A helical minibinder against archaeal nitrogen regulatory protein P-II

A lone leucine, flanked by lysines, marked the binding site on the archaeal nitrogen regulatory protein P-II. Beside it ran a helix bearing serines, asparagines and small nonpolar side chains, followed by a loop carrying a tyrosine.

Target sequence: MKKIEAIIRETKFQEVKTKLTKLGIRGLTAYEVRGRGEQVGLLREGGNTDDYMSDDLVPKMKLEIVCIEEEVNKITSSIVANAYTGNSGDGKIFIYDVKDVIKISTGKNASQT

Starting binder, 69 residues: SSERKKRRKRMKELEEKFDEFGELLRKNGSLSPEQMKKNIKYSDEYFELLDEDEEEEKKEKKKKGKKKH

The predicted pose of the binder on its target:
């Protein structure tokens, strides 16, 4: 099992979500985050060295997807294709190994279904 | 159906293309503009085929559950 975490532009969220829903993926969670991207630049500041957690963060959408290994490239290709603008700030995808997935309602290990 | 089987075969071919792009990305750290264009094109084709599967399945369900109207 793998976990895909994607941080994408808020403006691309609906298109990406629609495509991921069509893929029928099991574990899709999405929520708004604030992130420092290349667009942070030189804000006013750096001027306050303690400010990097303040106005420098911009809204993004984070997607979390748990899938089998064979689906990873299909999912990541879809996210890339539908979140792409070609400009700095398009986001990033992280891919993690997942040891176990337990469905709380059944106690079943879903990573092996 | 025969058409569904051909469609699913093409979808598997496209999944192999996604695997190739995944390998290129891991090996090279990026996709070129041309590779990105192909990735977008193949992704679009894949979703068109997936939509066709969904439409065919909907039509079969409506025939079994009576027509709407």
């Amino acid at each position: 099992m793998k976990k895909i975490e994607a941080i994408i532009r808020e403006t691309k969220f609906q298109e990406v979500k629609t495509k991921l829903t069509k893929l029928g993926i099991r574990g899709l969670t999405a929520y708004e985050v604030r992130g420092r991207g290349e667009q942070v630049g030189l804000l006013r500041e750096g001027g306050n060295t303690d400010d990097y957690m303040s106005d420098d963060l911009v809204p993004k959408m984070k997607l979390e997807i748990v899938c089998i290994e064979e689906e990873v490239n299909k999912i990541t290709s879809s996210i890339v294709a539908n979140a792409y603008t070609g400009n700095s700030g398009d986001g990033k995808i992280f891919i993690y190994d997942v040891k176990d997935v337990i469905k709380i309602s059944t106690g079943k290990n879903a990573s092996q279904t | 159906s025969s058409e569904r089987k051909k469609r699913r075969k093409r979808m598997k071919e496209l999944e192999e293309k996604f695997d190739e792009f995944g390998e290129l990305l891991r090996k090279n750290g990026s996709l070129s503009p041309e590779q990105m264009k192909k990735n977008i094109k193949y992704s679009d084709e894949y979703f068109e085929l997936l939509d066709e599967d969904e439409e065919e399945e909907k039509k079969e369900k409506k025939k079994k559950g009576k027509k709407k109207h």

At the start, the binder's first helix set Glu15, Phe18 and Asp19 against the target surface formed by Asn73, Lys74 and Ser77. Its second helix stretched from target Tyr84 to the leucine, Leu23, and the neighbouring Lys19 and Lys22. All structures and outcomes here were computed rather than measured, and real binding may differ. Each variant was made from the best design so far, called the parent, and compared with it.

Phe47Leu, in the binder's second helix, decreased predicted affinity. The phenylalanine had rested against target Lys19, Lys22, Leu23 and Ser78. The variant could not be placed reliably on the target, so its contacts were unknown, but leucine may have been too small to cover that patch.

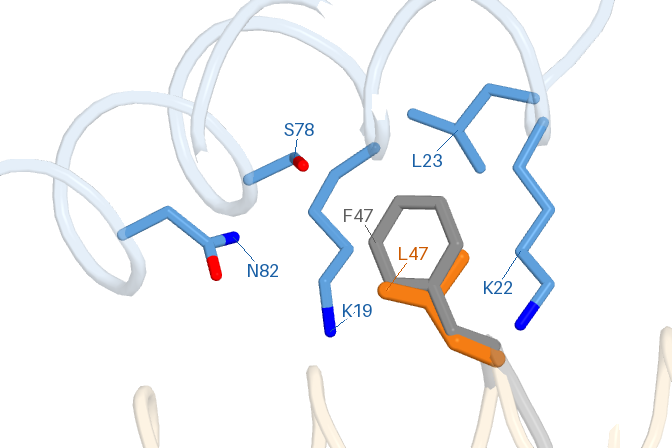
Phe47Leu near target Lys19, Lys22, Leu23 and Ser78, with the old side chain in gray, the new one in orange and target residues in blue. These views use one predicted model apiece and draw its polar contacts as dashes; the description keeps to bonds found in a majority of the models.

Asn39Leu, also in the second helix, gave a better predicted binder and became the parent. Asparagine had hydrogen-bonded to the side chain and backbone of target Ser77. Leucine instead lay against target Val80, and binder Ser43 gained a hydrogen bond to target Asn82. Burying nonpolar surface probably outweighed the loss of bonds that water could also supply.

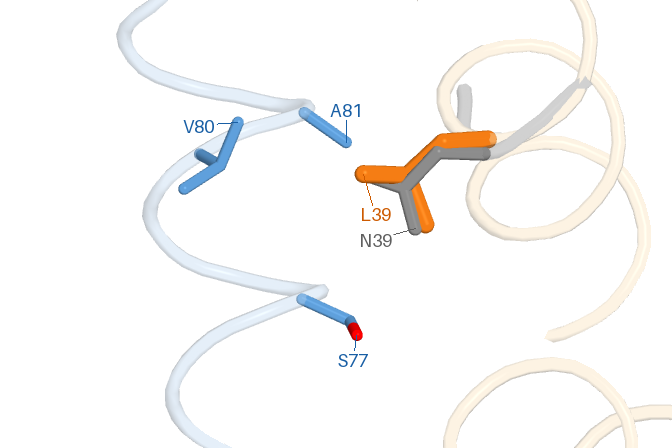
Asn39Leu beside target Ser77, Val80 and Ala81.

Lys58Glu left predicted affinity about the same and was not kept. The position lay farther along the second helix, where neither side chain made a lasting contact with the target, which likely explained the tolerance of a reversed charge.

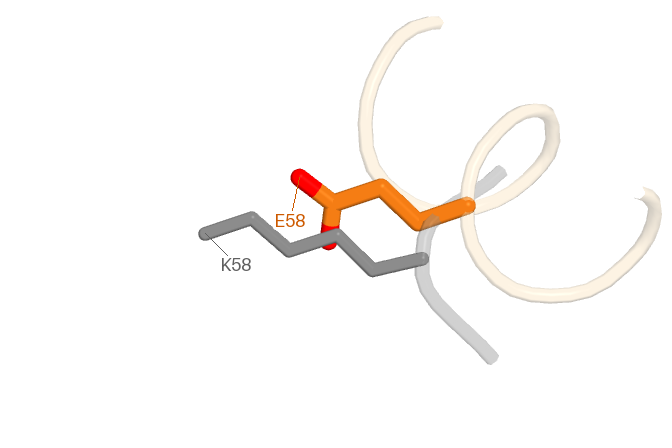
Lys58Glu, with no target residue near enough to be drawn.

Tyr46Trp scored about level with the parent, and tyrosine stayed. In the second helix, tyrosine had touched target Leu23, while the larger indole reached Lys19 and Lys22 as well, and the first helix gained some packing. However, binder Phe47 lost target Lys22 and Leu23, and binder Leu39 lost target Val80. The bigger ring seemed to redistribute contact without improving it.

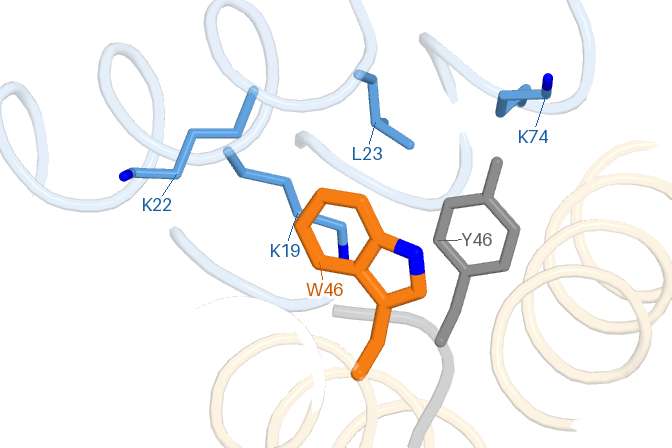
Tyr46Trp with target Lys19, Lys22, Leu23 and Lys74.

The Ile40Thr variant was predicted to bind more weakly. From the second helix, isoleucine had covered target Ala81 and Tyr84, whereas threonine only grazed Ala81. Threonine kept the branched shape but was shorter and more polar, apparently a poor match for a methyl group and an aromatic ring.

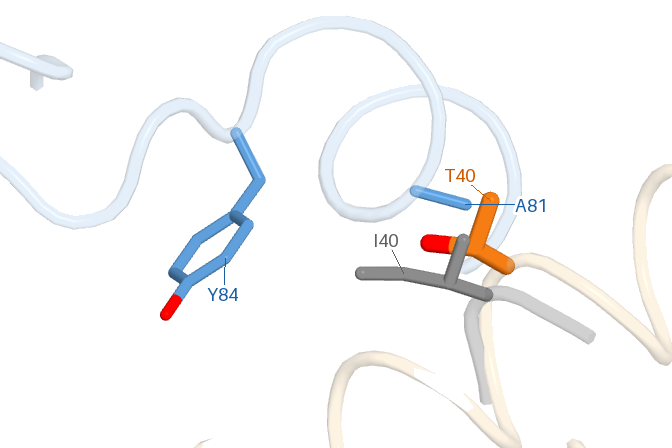
Ile40Thr next to target Ala81 and Tyr84.

Phe47Val scored below the parent. Valine kept target Lys19 but no longer reached Lys22, Leu23 or Ser78. Binder Leu50 shifted from target Lys22 to Leu23 and binder Phe18 picked up target Asn73, while the bond from Ser43 to target Asn82 disappeared. As with leucine, nonpolar character without the ring's reach seemed insufficient at position 47.

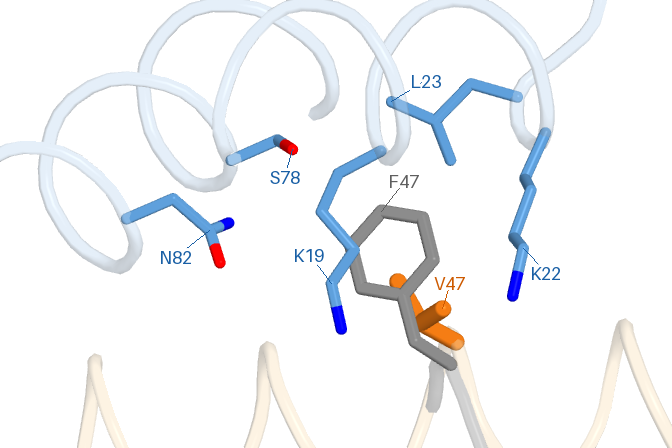
Phe47Val among target Lys19, Lys22, Leu23 and Ser78.

With Phe18Tyr, in the first helix, predicted affinity decreased. Tyrosine preserved the packing against target Lys74 and Ser77, added Leu23, and made a backbone hydrogen bond with Ser77. These contacts did not explain the decline, although partly burying a hydroxyl group can carry a cost.

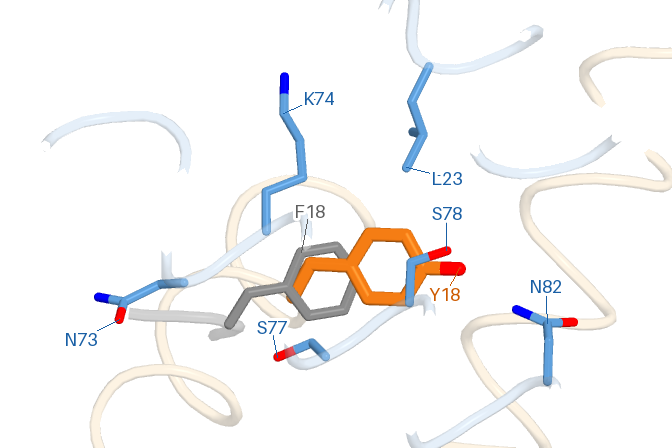
Phe18Tyr with target Leu23, Lys74 and Ser77.

Glu15Asp + Phe18Trp + Leu50Glu was a far poorer predicted binder. In the parent, Glu15 had formed a salt bridge with target Lys74, Phe18 had leaned on target Lys74 and Ser77, and Leu50 had met target Lys22. No dependable arrangement of the new complex emerged. The shorter acid, the bulkier ring and the added charge could each have contributed.

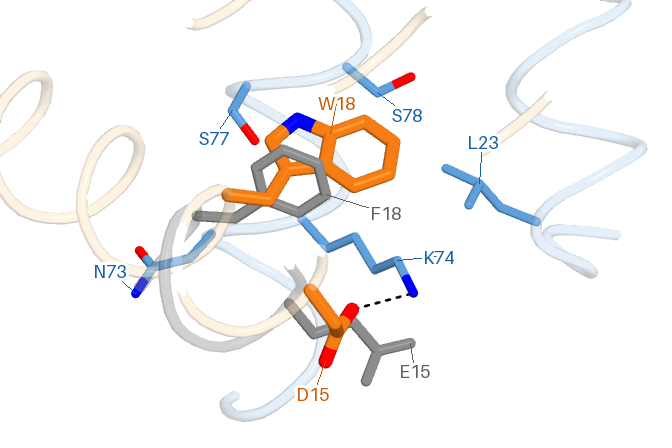
Phe18Trp and Glu15Asp near target Leu23, Asn73, Lys74 and Ser77.

Leu50Gln made little difference to predicted affinity and was not carried forward. Glutamine lay along target Lys22 as leucine had, and also hydrogen-bonded to its backbone. Elsewhere, binder Arg26 came near the similarly charged target Lys2. This second-helix position evidently tolerated a neutral polar group that preserved the packing.

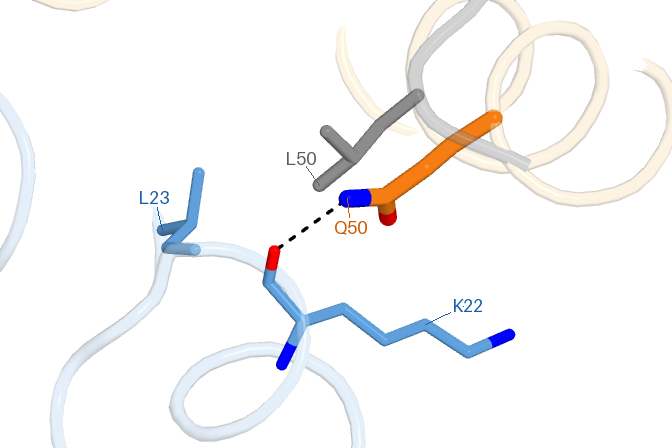
Leu50Gln beside target Lys22 and Leu23.

Asp51Glu was predicted to bind about as tightly as the parent, which was retained. Either acid reached from the second helix to form a salt bridge with target Lys22. The flexible lysine presumably accommodated the extra methylene group.

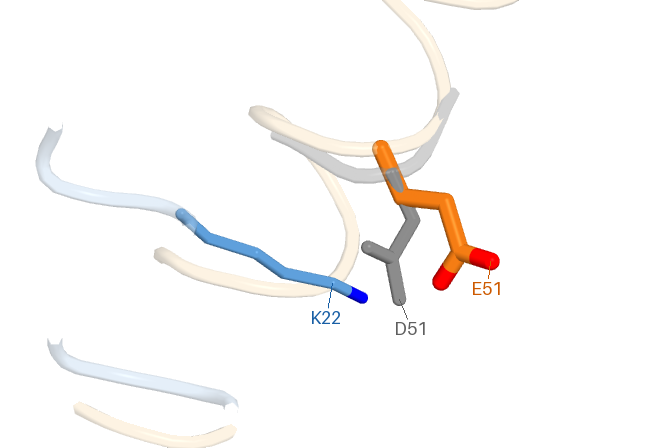
Asp51Glu and target Lys22.

Leu39Phe lowered predicted affinity. The ring spread over target Ser77, Val80 and Ala81, where leucine had met only Val80. Yet binder Phe18 lost target Lys74, and binder Ser43 lost its hydrogen bond to target Asn82. The extra bulk may have improved local contact at the expense of the fit of both helices.

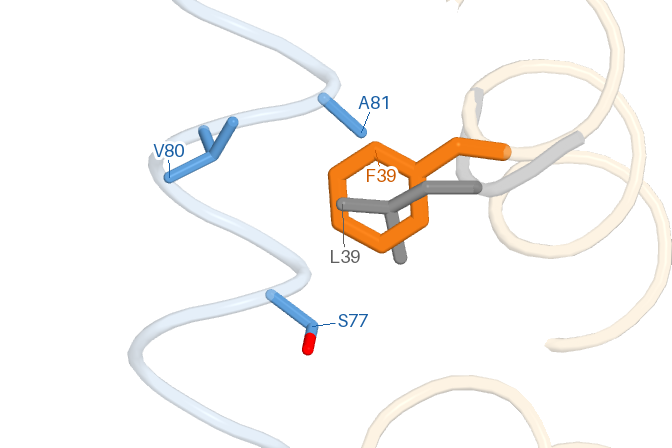
Leu39Phe against target Ser77, Val80 and Ala81.

Asp19Asn, in the first helix, increased predicted affinity, and this variant became the parent. Aspartate had hydrogen-bonded to target Asn73, whereas asparagine only brushed Glu70, Asn73 and Lys74. Binder Arg26 also drew near the positive charge of target Lys2. Neither change accounted for the gain, but removing a negative charge near target Glu70 may have relieved repulsion.

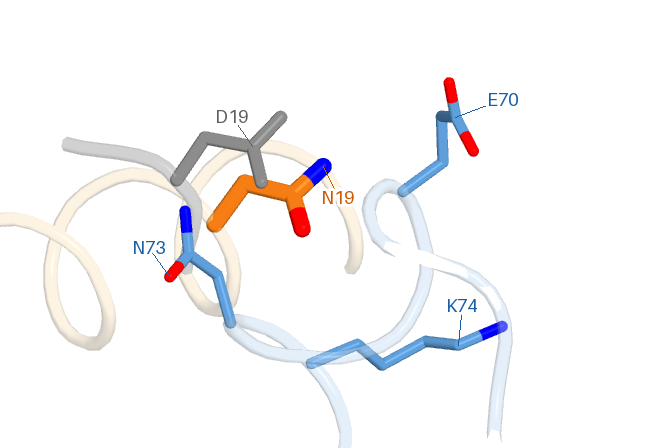
Asp19Asn near target Glu70, Asn73 and Lys74.

Phe18Ile + Ile40Tyr + Asp51Pro scored far below the parent. Ile18 kept the contacts with target Lys74 and Ser77, but Tyr40 held only target Ala81, losing Tyr84, and Pro51 gave up the salt bridge to target Lys22. Binder Leu39 and Ser43 lost target Val80 and Asn82, respectively, although Glu15 and Asn19 engaged target Lys74. Proline, which lacks a backbone amide hydrogen, may have distorted the second helix, but its effect was not isolated.

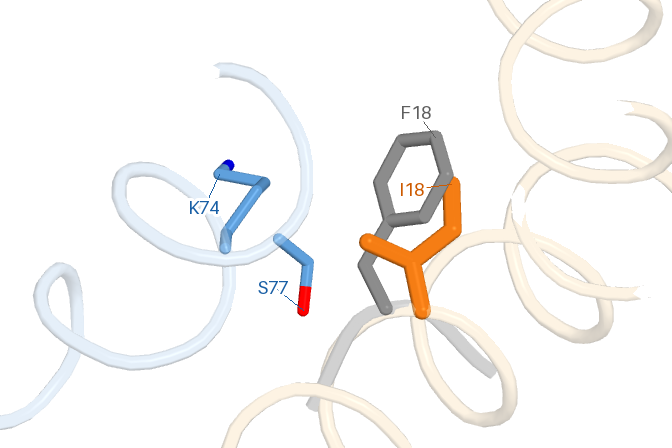
Phe18Ile beside target Lys74 and Ser77.

Met36Leu + Leu39Phe + Ser43Tyr, all in the second helix, brought a large decrease in predicted affinity. Met36 had covered target Val80 and Tyr84, Leu39 had by now settled against target Ser77, Val80 and Ala81, and Ser43 had bonded to target Asn82. The variant's placement was too uncertain to assign contacts. Large rings a turn apart could have crowded the target helix, though only Leu39Phe had been shown to be unfavorable alone.

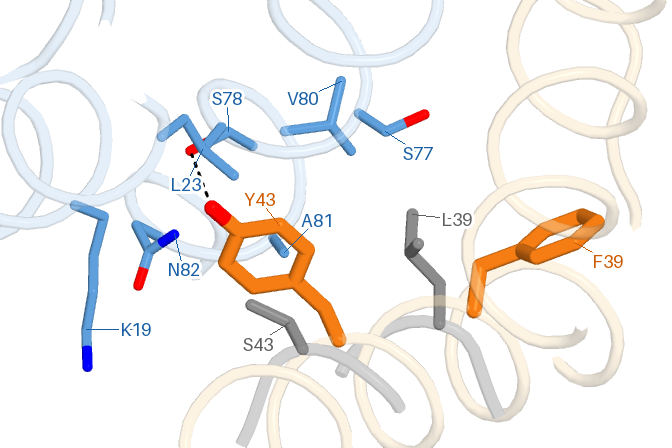
Ser43Tyr and Leu39Phe with target Ser77, Val80, Ala81 and Asn82.

Lys17Ile + Phe18Leu + Glu54Gln was predicted to bind more tightly and became the parent. Position 17, in the first helix, had no persistent target contact before or after. Leu18 kept the backbone hydrogen bond with target Ser77 but gave up the packing on Lys74. That target lysine now formed a salt bridge with binder Glu15, and its backbone hydrogen-bonded to binder Asn19. In the second helix, Gln54 bonded to the backbone of target Lys22, which glutamate had scarcely reached. This variant alone could not show which mutation mattered.

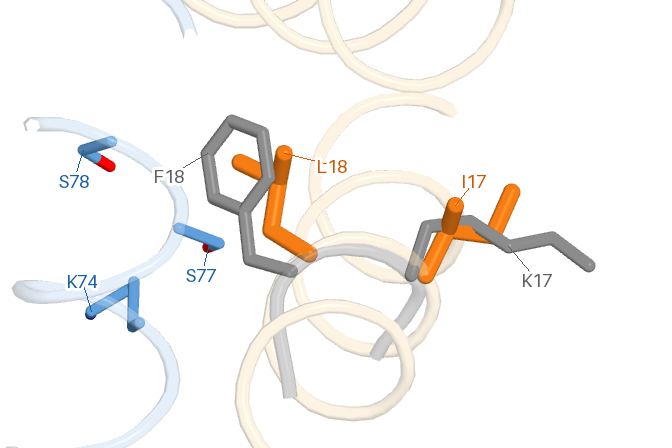
Phe18Leu and Lys17Ile with target Lys74, Ser77 and Ser78.

The reversal Gln54Glu left predicted affinity essentially unchanged, so glutamine remained. Glutamate lost the hydrogen bond to the backbone of target Lys22 and found no stable replacement. That bond therefore seemed to be worth little, and the preceding gain more likely came from Leu18, Ile17 or both.

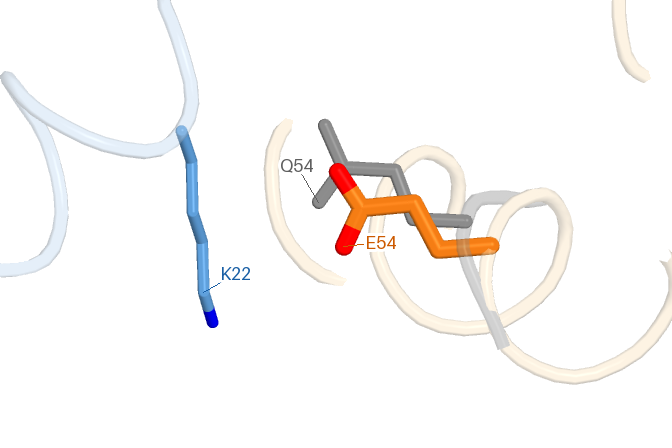
Gln54Glu near target Lys22.

Phe47Ser produced a far poorer predicted binder. Serine touched only target Lys19, leaving Lys22, Leu23 and Ser78 without the ring. Binder Glu15 also lost its packing and salt bridge with target Lys74, and Gln54 its bond to target Lys22. Together with the leucine and valine variants, this suggested that the phenylalanine helped seat the binder as a whole.

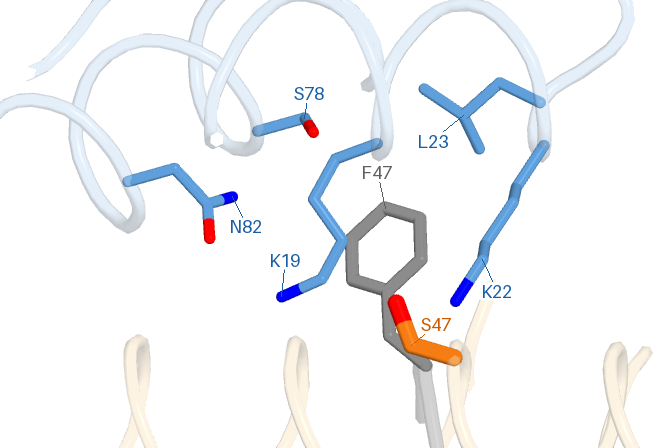
Phe47Ser among target Lys19, Lys22, Leu23 and Ser78.

Gly22Pro + Arg26Val + Tyr46Phe was predicted to bind much more weakly. In the first helix, Arg26 had formed a salt bridge with target Glu69, hydrogen-bonded to Asn73 and lain across Val72 and Ile95, and valine kept none of this. Binder Pro22 pressed on target Asn73, which glycine had only skimmed. Binder Asn19 gained a backbone hydrogen bond with that residue, while Leu25 lost target Val80. Phe46 met target Leu23 as tyrosine had. Loss of the arginine and a proline within the helix were the likelier causes, but they were not tested separately.

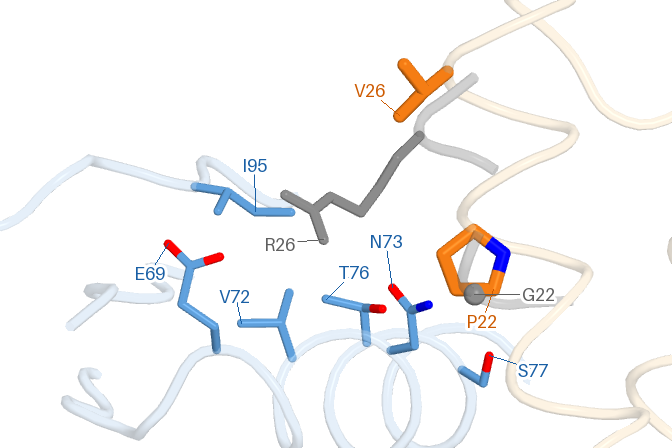
Arg26Val and Gly22Pro with target Glu69, Val72, Asn73 and Ile95.

The best design overall carried Lys17Ile + Phe18Leu + Asp19Asn + Asn39Leu + Glu54Gln. It was a far better predicted binder than the starting design, and its interface was modelled with confidence.

Final sequence: SSERKKRRKRMKELEEILNEFGELLRKNGSLSPEQMKKLIKYSDEYFELLDEDQEEEKKEKKKKGKKKH

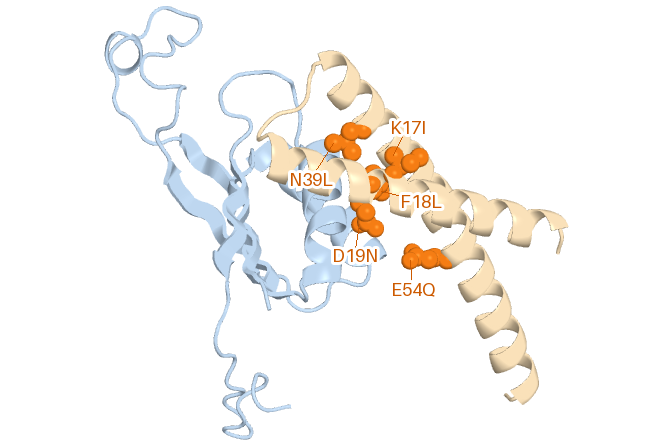
The whole final complex, with the target in pale blue, the binder in pale orange and side chains that differ from the start as orange spheres.

Taken together, the predictions favored nonpolar side chains sized to each patch of the target. Binder position 47 did best with phenylalanine, spanning target Leu23 and the hydrocarbon stems of Lys19 and Lys22. Position 39 preferred leucine to asparagine or phenylalanine against target Val80, and position 40 preferred isoleucine to threonine against target Ala81 and Tyr84. The best design also had leucine at 18, a choice never tested alone, with Leu25, Met36 and Tyr46 extending the packing.

Around this core, the predictions favored neutral asparagine over aspartate at binder position 19. The best model paired binder Glu15, Arg26 and Asp51 with target Lys74, Glu69 and Lys22, respectively, and the small Ser43 with target Asn82, although the separate worth of these pairs was not established. Binder positions 46, 50, 54 and 58 allowed some latitude, and 51 accepted either acid. The changes to avoid were a smaller side chain at 47, tyrosine at 18, extra bulk at 39 and, on the weaker evidence of combined mutations, large rings at 18 or 43, loss of Arg26, and proline within either helix.